# Antibody recognition of an RNA polymerase alpha C-terminal domain

The target was an RNA polymerase alpha subunit C-terminal domain-containing protein from Microvirga, and the binder was an antibody Fv.

Target sequence: MPHGKWERLEEGPIRGLRLPLNAWAALRREGITTIGQLRAVADRLETFPGIGPKTAQIIREELARVTAARKPF

Starting design: VH: QVQLVQSGAEVKKPGASVKLSCKASGYTFENSKMHWVRQAPGQSLEWLGWINVFIGIKQYSQKFQDRVTITRDTSARTSYMELSSLRSGDTAVYFCARAQINRGSYALDYWGKGTLVTVSS VL: DIQMTQSPDSLAVSLGERATINCKSSQSLFDSEDNKNFLAWYQQKPGQPPKVLIYWGSTRYSGVPDRFSASGSGTDFTLTISSLQAADVAVYYCHQEQSAVVTFGQGTKVEIK

All structures and binding effects described here were computational predictions, with no experimental measurement behind them. Heavy- and light-chain residues carry the prefixes H: and L:, and target residues have none. Numbering is sequential along each chain.

In the starting design, CDR-H2 laid H:F54, H:I55 and H:I57 across G31, I32, Q37, V41 and R44. H:K33 formed a salt bridge with E30, against which H:W50 packed, while H:N31 hydrogen-bonded to R44. From CDR-H3, H:I101 and H:N102 touched F48 and T47, respectively. The light chain met R29, P49 and G50.

Each variant was built on, and compared with, the best design so far, called the reference.

## 1. H:55 and H:57

I to L at position H:55 and I to M at position H:57 gave a poorer predicted binder. H:L55 still packed on V41, and H:M57 on G31, I32 and Q37. With these contacts preserved and hydrogen bonds to R29 gained elsewhere, the decline had no evident explanation.

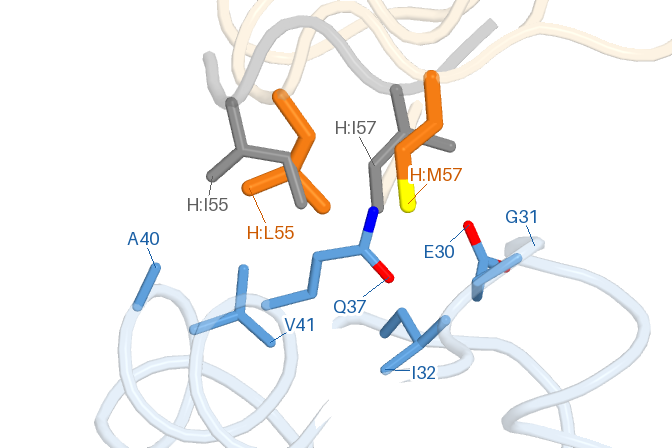
The swaps I to L at H:55 and I to M at H:57 are shown near G31, I32, Q37 and V41, with old side chains gray, new ones orange and target residues blue. Each close-up shows one of several predicted models, with close polar atoms joined by dashes; the description keeps to bonds found in a majority of the models.

## 2. H:102 and L:98

With N to F at position H:102 and Q to L at position L:98, predicted binding was much weaker. H:N102 had rested on T47, and L:Q98 had hydrogen-bonded to R29. Both swaps replaced an amide with a hydrophobic group, but no reliable pose emerged to show which mattered.

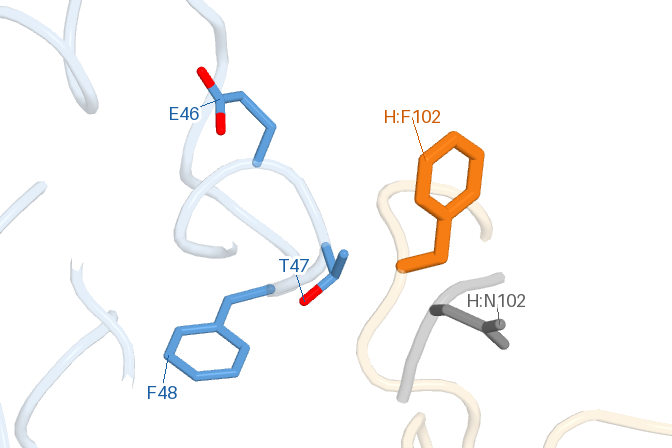
N to F at H:102 is shown beside E46, T47 and F48.

## 3. H:33 and L:34

K to Y at position H:33, paired with D to H at position L:34, was computed to be unfavorable. Tyrosine packed on E30 and hydrogen-bonded to it, but could not supply lysine's salt bridge. Histidine lay against G50 without aspartate's bond to its backbone. Either lost polar interaction may have been costly.

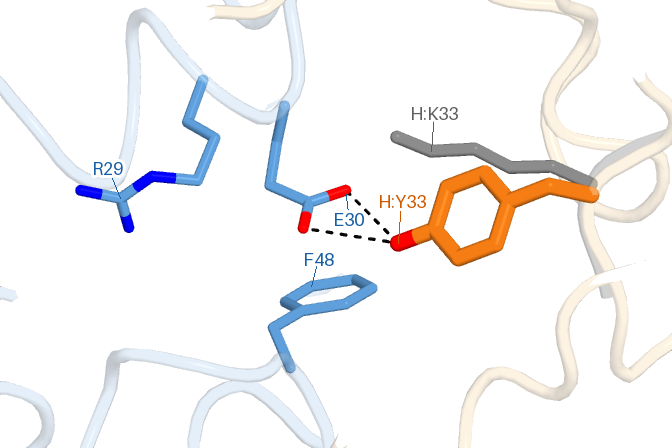
K to Y at H:33 is shown with R29, E30 and F48.

## 4. L:33 and L:38

The variant with E to D at position L:33 and F to L at position L:38 was expected to be a far weaker binder. In the reference, L:E33 had touched G50 and the L:F38 ring had covered R29 and P49. The shorter acid and smaller hydrophobe may have fallen short of these partners, though the model could not place the complex with confidence.

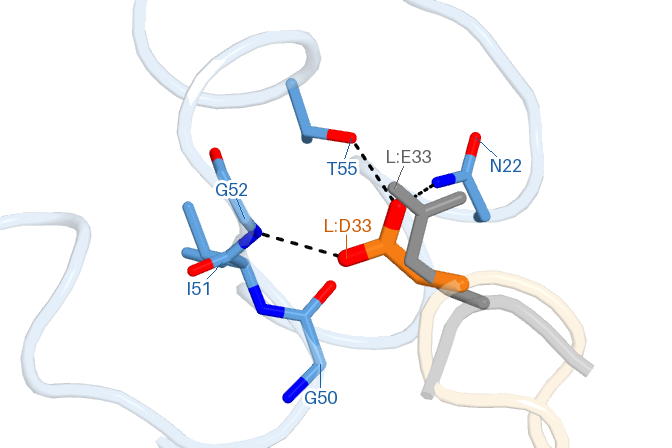
E to D at L:33 is shown near N22, G50 and G52.

## 5. H:33 and H:57

K to R at position H:33 and I to T at position H:57 left predicted binding essentially unchanged. Arginine kept the E30 salt bridge and also bonded to the R29 backbone. Threonine gave up packing on I32 but hydrogen-bonded to the E30 backbone, a possibly even trade. The reference was retained.

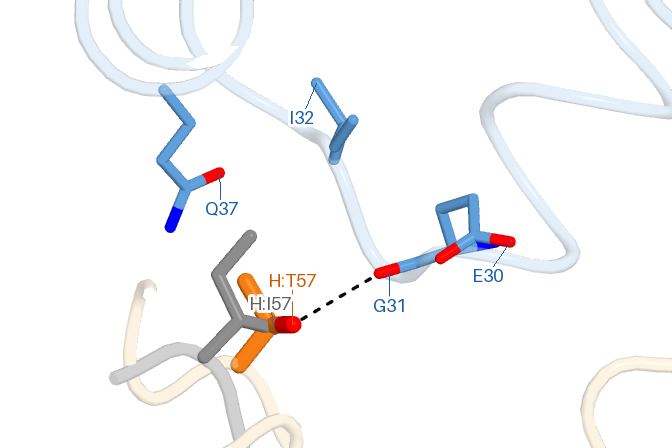
I to T at H:57 is shown with E30, G31, I32 and Q37.

## 6. L:32 and L:38

For S to E at position L:32 and F to G at position L:38, the predicted effect was strongly negative, and no trustworthy pose was found. L:S32 had made no lasting contact, whereas glycine removed the whole side chain that had covered R29 and P49. Losing that ring was the likelier cause.

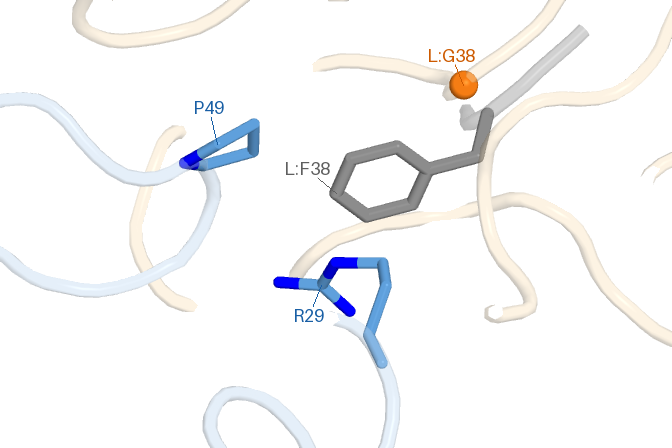
F to G at L:38 is shown opposite R29 and P49.

## 7. H:54, H:102 and L:33

Predicted binding was weaker after F to Q at position H:54, N to Q at position H:102 and E to L at position L:33. H:Q54 hydrogen-bonded to R44 in place of the ring's packing on V41 and R44. H:Q102 only grazed T47, and L:L33 only brushed N22 and G50. The new bond apparently did not offset looser packing.

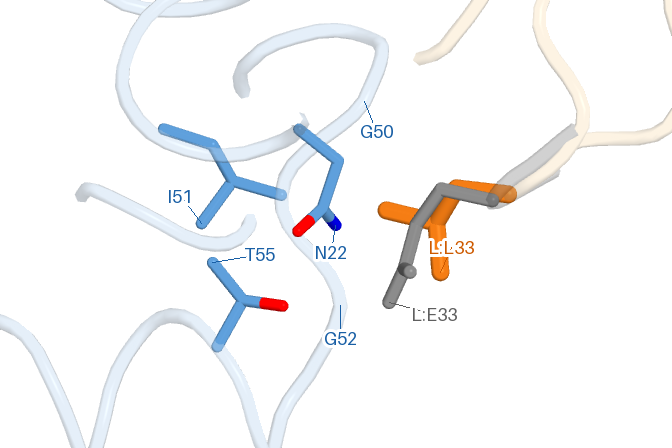
E to L at L:33 is shown near N22 and G50.

## 8. H:54, H:55 and L:33

F to L at position H:54, I to G at position H:55 and E to Y at position L:33 produced a much poorer predicted binder. The heavy-chain swaps shrank the hydrophobic cover over V41, while tyrosine put a bulky ring where an acid had met G50. Without a dependable pose, their effects could not be separated.

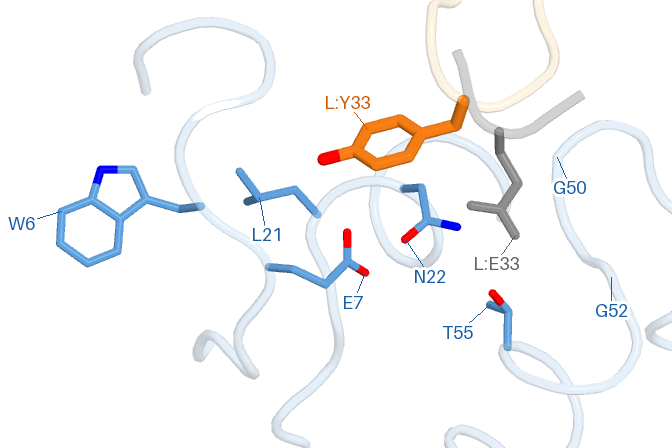
E to Y at L:33 is shown with N22, G50, G52 and T55.

## 9. H:57 and L:38

Combining I to L at position H:57 with F to L at position L:38 was computed to be highly unfavorable. H:I57 had packed on G31, I32 and Q37, but the new contacts could not be established. Every variant lacking L:F38 had lost its pose, suggesting that the ring was an anchor, although it was never swapped alone.

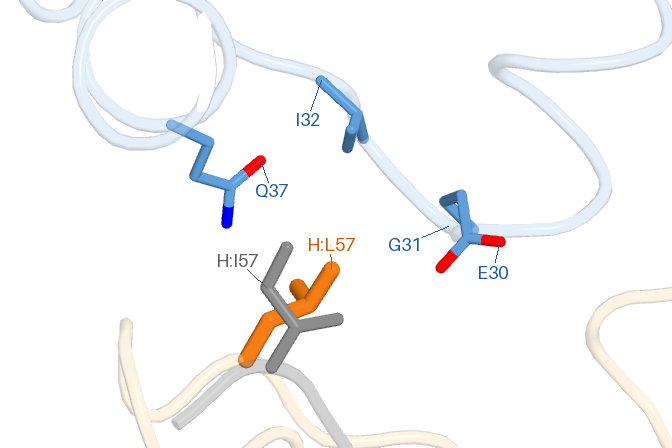
I to L at H:57 is shown beside G31, I32 and Q37.

## 10. H:101, H:102 and L:99

I to L at position H:101, N to I at position H:102 and S to V at position L:99 had a roughly neutral predicted effect. Packing on F48 and T47 faded to glancing contact, and valine, like serine, scarcely reached R29. The extra hydrophobic surface found no close partner, and the starting design remained the reference.

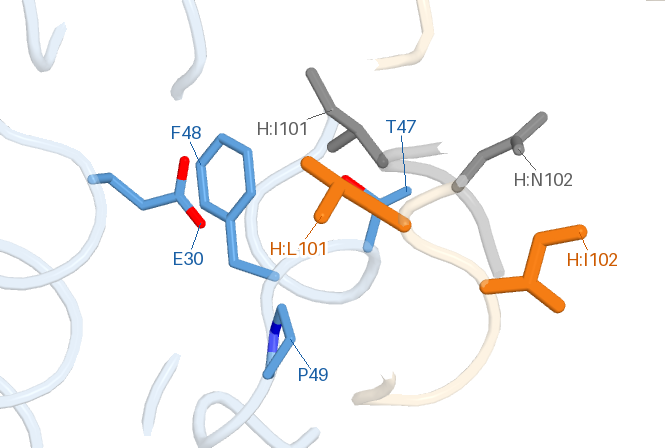
I to L at H:101 and N to I at H:102 are shown near E30, T47 and F48.

## 11. H:57 and L:98

With I to S at position H:57 and Q to F at position L:98, predicted binding was stronger. Serine kept the contact with G31, released I32 and Q37, and hydrogen-bonded to the E30 backbone. L:F98 bonded to R29 through its own main chain, which needed no side-chain amide.

H:K33 and H:W50 also engaged R29, while H:I55 left V41 and L:A100 left R29. A small hydroxyl residue plausibly suited the exposed backbone near G31, but threonine had made the same bond without a net gain, so credit could not go to serine alone. This variant became the reference.

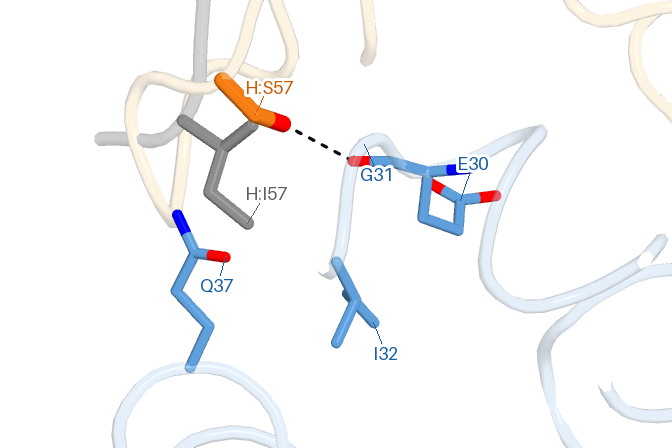
I to S at H:57 is shown against E30, G31, I32 and Q37.

## 12. H:99, H:103 and L:97

A to R at position H:99, R to K at position H:103 and E to L at position L:97 yielded a better predicted binder. Neither heavy-chain position had held a steady contact before. Now H:R99 formed a salt bridge with E30, while H:K103 packed along T47, F48 and P49, hydrogen-bonded to the backbones of E46 and I51, and paired main chains with T47. Backbone carbonyls are natural partners for a lysine ammonium group.

L:L97 stayed at the fringe of R29, though removing an acid may have eased the approach to E30. H:N52 shifted its bond to the E30 backbone, and H:N31 lost its bond to R44. All three swaps entered the new reference, their individual contributions unresolved.

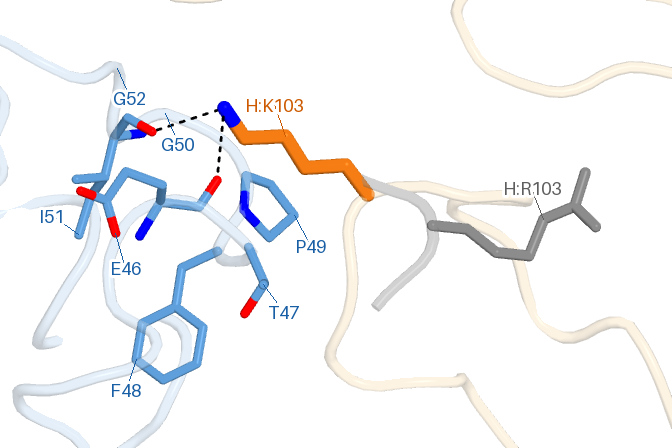
R to K at H:103 is shown along the target segment from E46 to G52.

## 13. H:103, L:34 and L:100

The predicted effect of K to W at position H:103, D to T at position L:34 and A to Q at position L:100 was negative. Tryptophan kept the E46 and T47 bonds but lost I51 and F48. Threonine packed on P49 and G50 without aspartate's backbone bond, and glutamine, like alanine, rested on R28. L:E33 also lost a bond to N22. Poorer hydrogen bonding around G50 and I51 was a plausible cause.

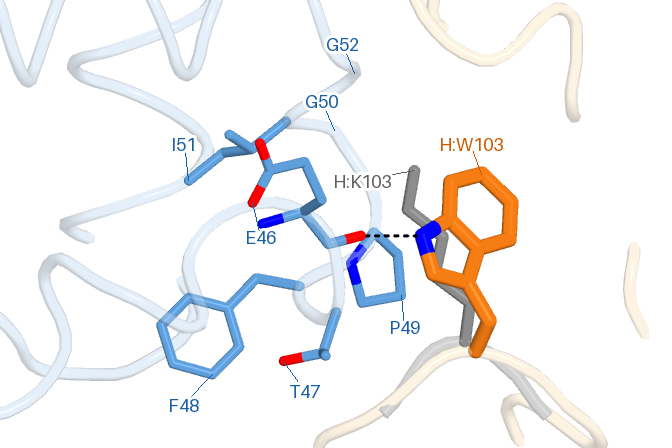
K to W at H:103 is shown with E46, T47, F48, P49 and I51.

## 14. H:57 and H:101

S to I at position H:57 and I to H at position H:101 were together computed to be very unfavorable. Isoleucine regained I32 and Q37 but could not make serine's bonds to the E30 and G31 backbones, and H:W50 lost its packing on R29 and G31. Histidine barely reached F48, on which H:I101 had packed. Either swap could have driven the decline.

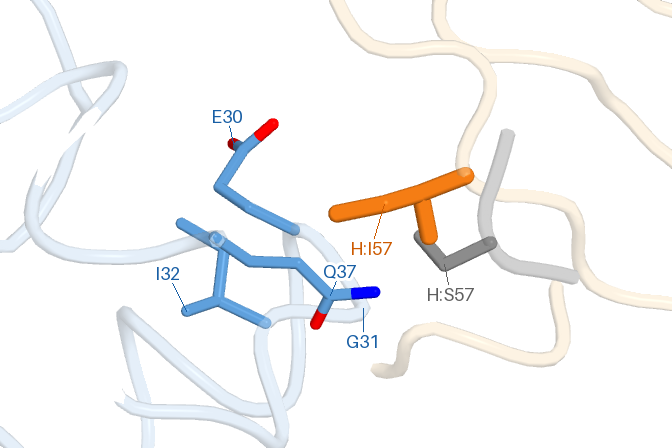
S to I at H:57 is shown near E30, G31, I32 and Q37.

## 15. L:31, L:33 and L:34

D to S at position L:31, E to P at position L:33 and D to F at position L:34 gave a variant expected to be a weaker binder. L:E33 had by now been bonded to N22, T55 and the G52 backbone, whereas proline merely packed on N22. L:F34 traded the G50 backbone bond for packing on P49 and G50, and L:S31 lost a marginal contact. This surface appeared to prefer hydrogen-bond acceptors to hydrophobic cover.

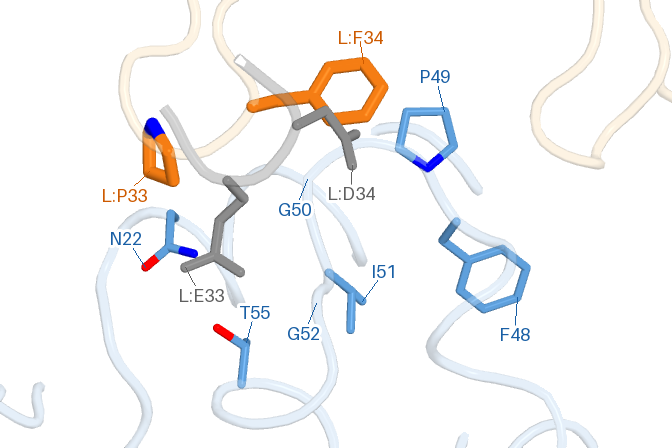
E to P at L:33 and D to F at L:34 are shown with N22, P49, G50, G52 and T55.

## 16. H:101 and H:103

After I to R at position H:101 and K to R at position H:103, predicted binding was weaker. H:R101 still packed on F48 but brought positive charge close to R44, a likely repulsion. H:R103 preserved lysine's hydrogen bonds yet lost packing on T47 and F48. Since arginine had made no steady contact here earlier, those bonds probably depended on the surrounding swaps as well.

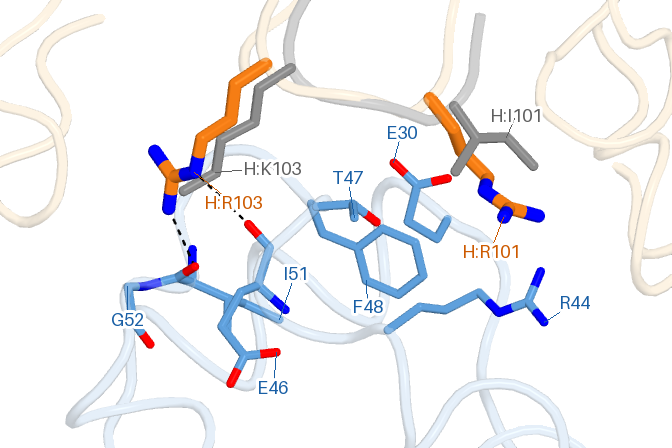
I to R at H:101 and K to R at H:103 are shown near R44, E46, T47, F48 and I51.

## The final design

Variant 12 was the best overall, a far better predicted binder than the start, with a confidently modelled interface. It carried H:S57, H:R99, H:K103, L:L97 and L:F98.

Final sequence: VH: QVQLVQSGAEVKKPGASVKLSCKASGYTFENSKMHWVRQAPGQSLEWLGWINVFIGSKQYSQKFQDRVTITRDTSARTSYMELSSLRSGDTAVYFCARRQINKGSYALDYWGKGTLVTVSS VL: DIQMTQSPDSLAVSLGERATINCKSSQSLFDSEDNKNFLAWYQQKPGQPPKVLIYWGSTRYSGVPDRFSASGSGTDFTLTISSLQAADVAVYYCHQLFSAVVTFGQGTKVEIK

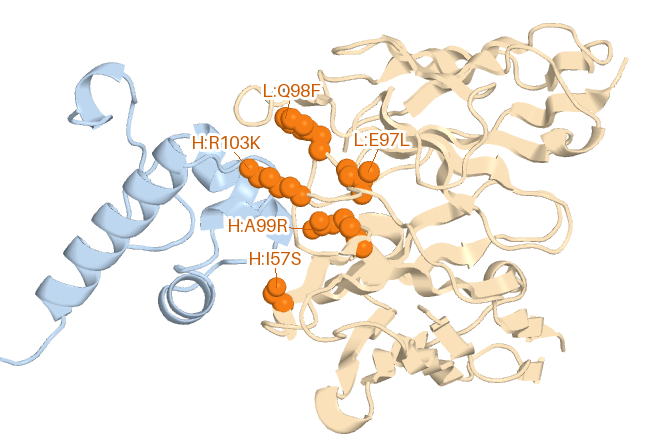
The whole final complex is shown with the target pale blue, the binder pale orange and side chains differing from the start as orange spheres.

## What this target wants

Around R29, E30 and G31, the predictions favored a positive partner for E30, supplied by H:R99, and a small hydroxyl residue at H:57, supported by H:K33, H:W50 and H:N52. L:F98 was accommodated, bonding to R29 through its backbone.

Along E46 to G52, they favored lysine at H:103 and acids at L:33 and L:34 to bond with the exposed backbone. Hydrophobic contact came from aromatic L:F38 over R29 and P49, H:F54 on V41, H:I55 on I32 and Q37, and H:I101 on F48.

Because swaps were always combined, these preferences remained inferences. The predictions argued against shrinking L:F38, stripping the CDR-L1 acids, putting a large hydrophobe at H:57 or H:103, and placing positive charge at H:101 beside R44.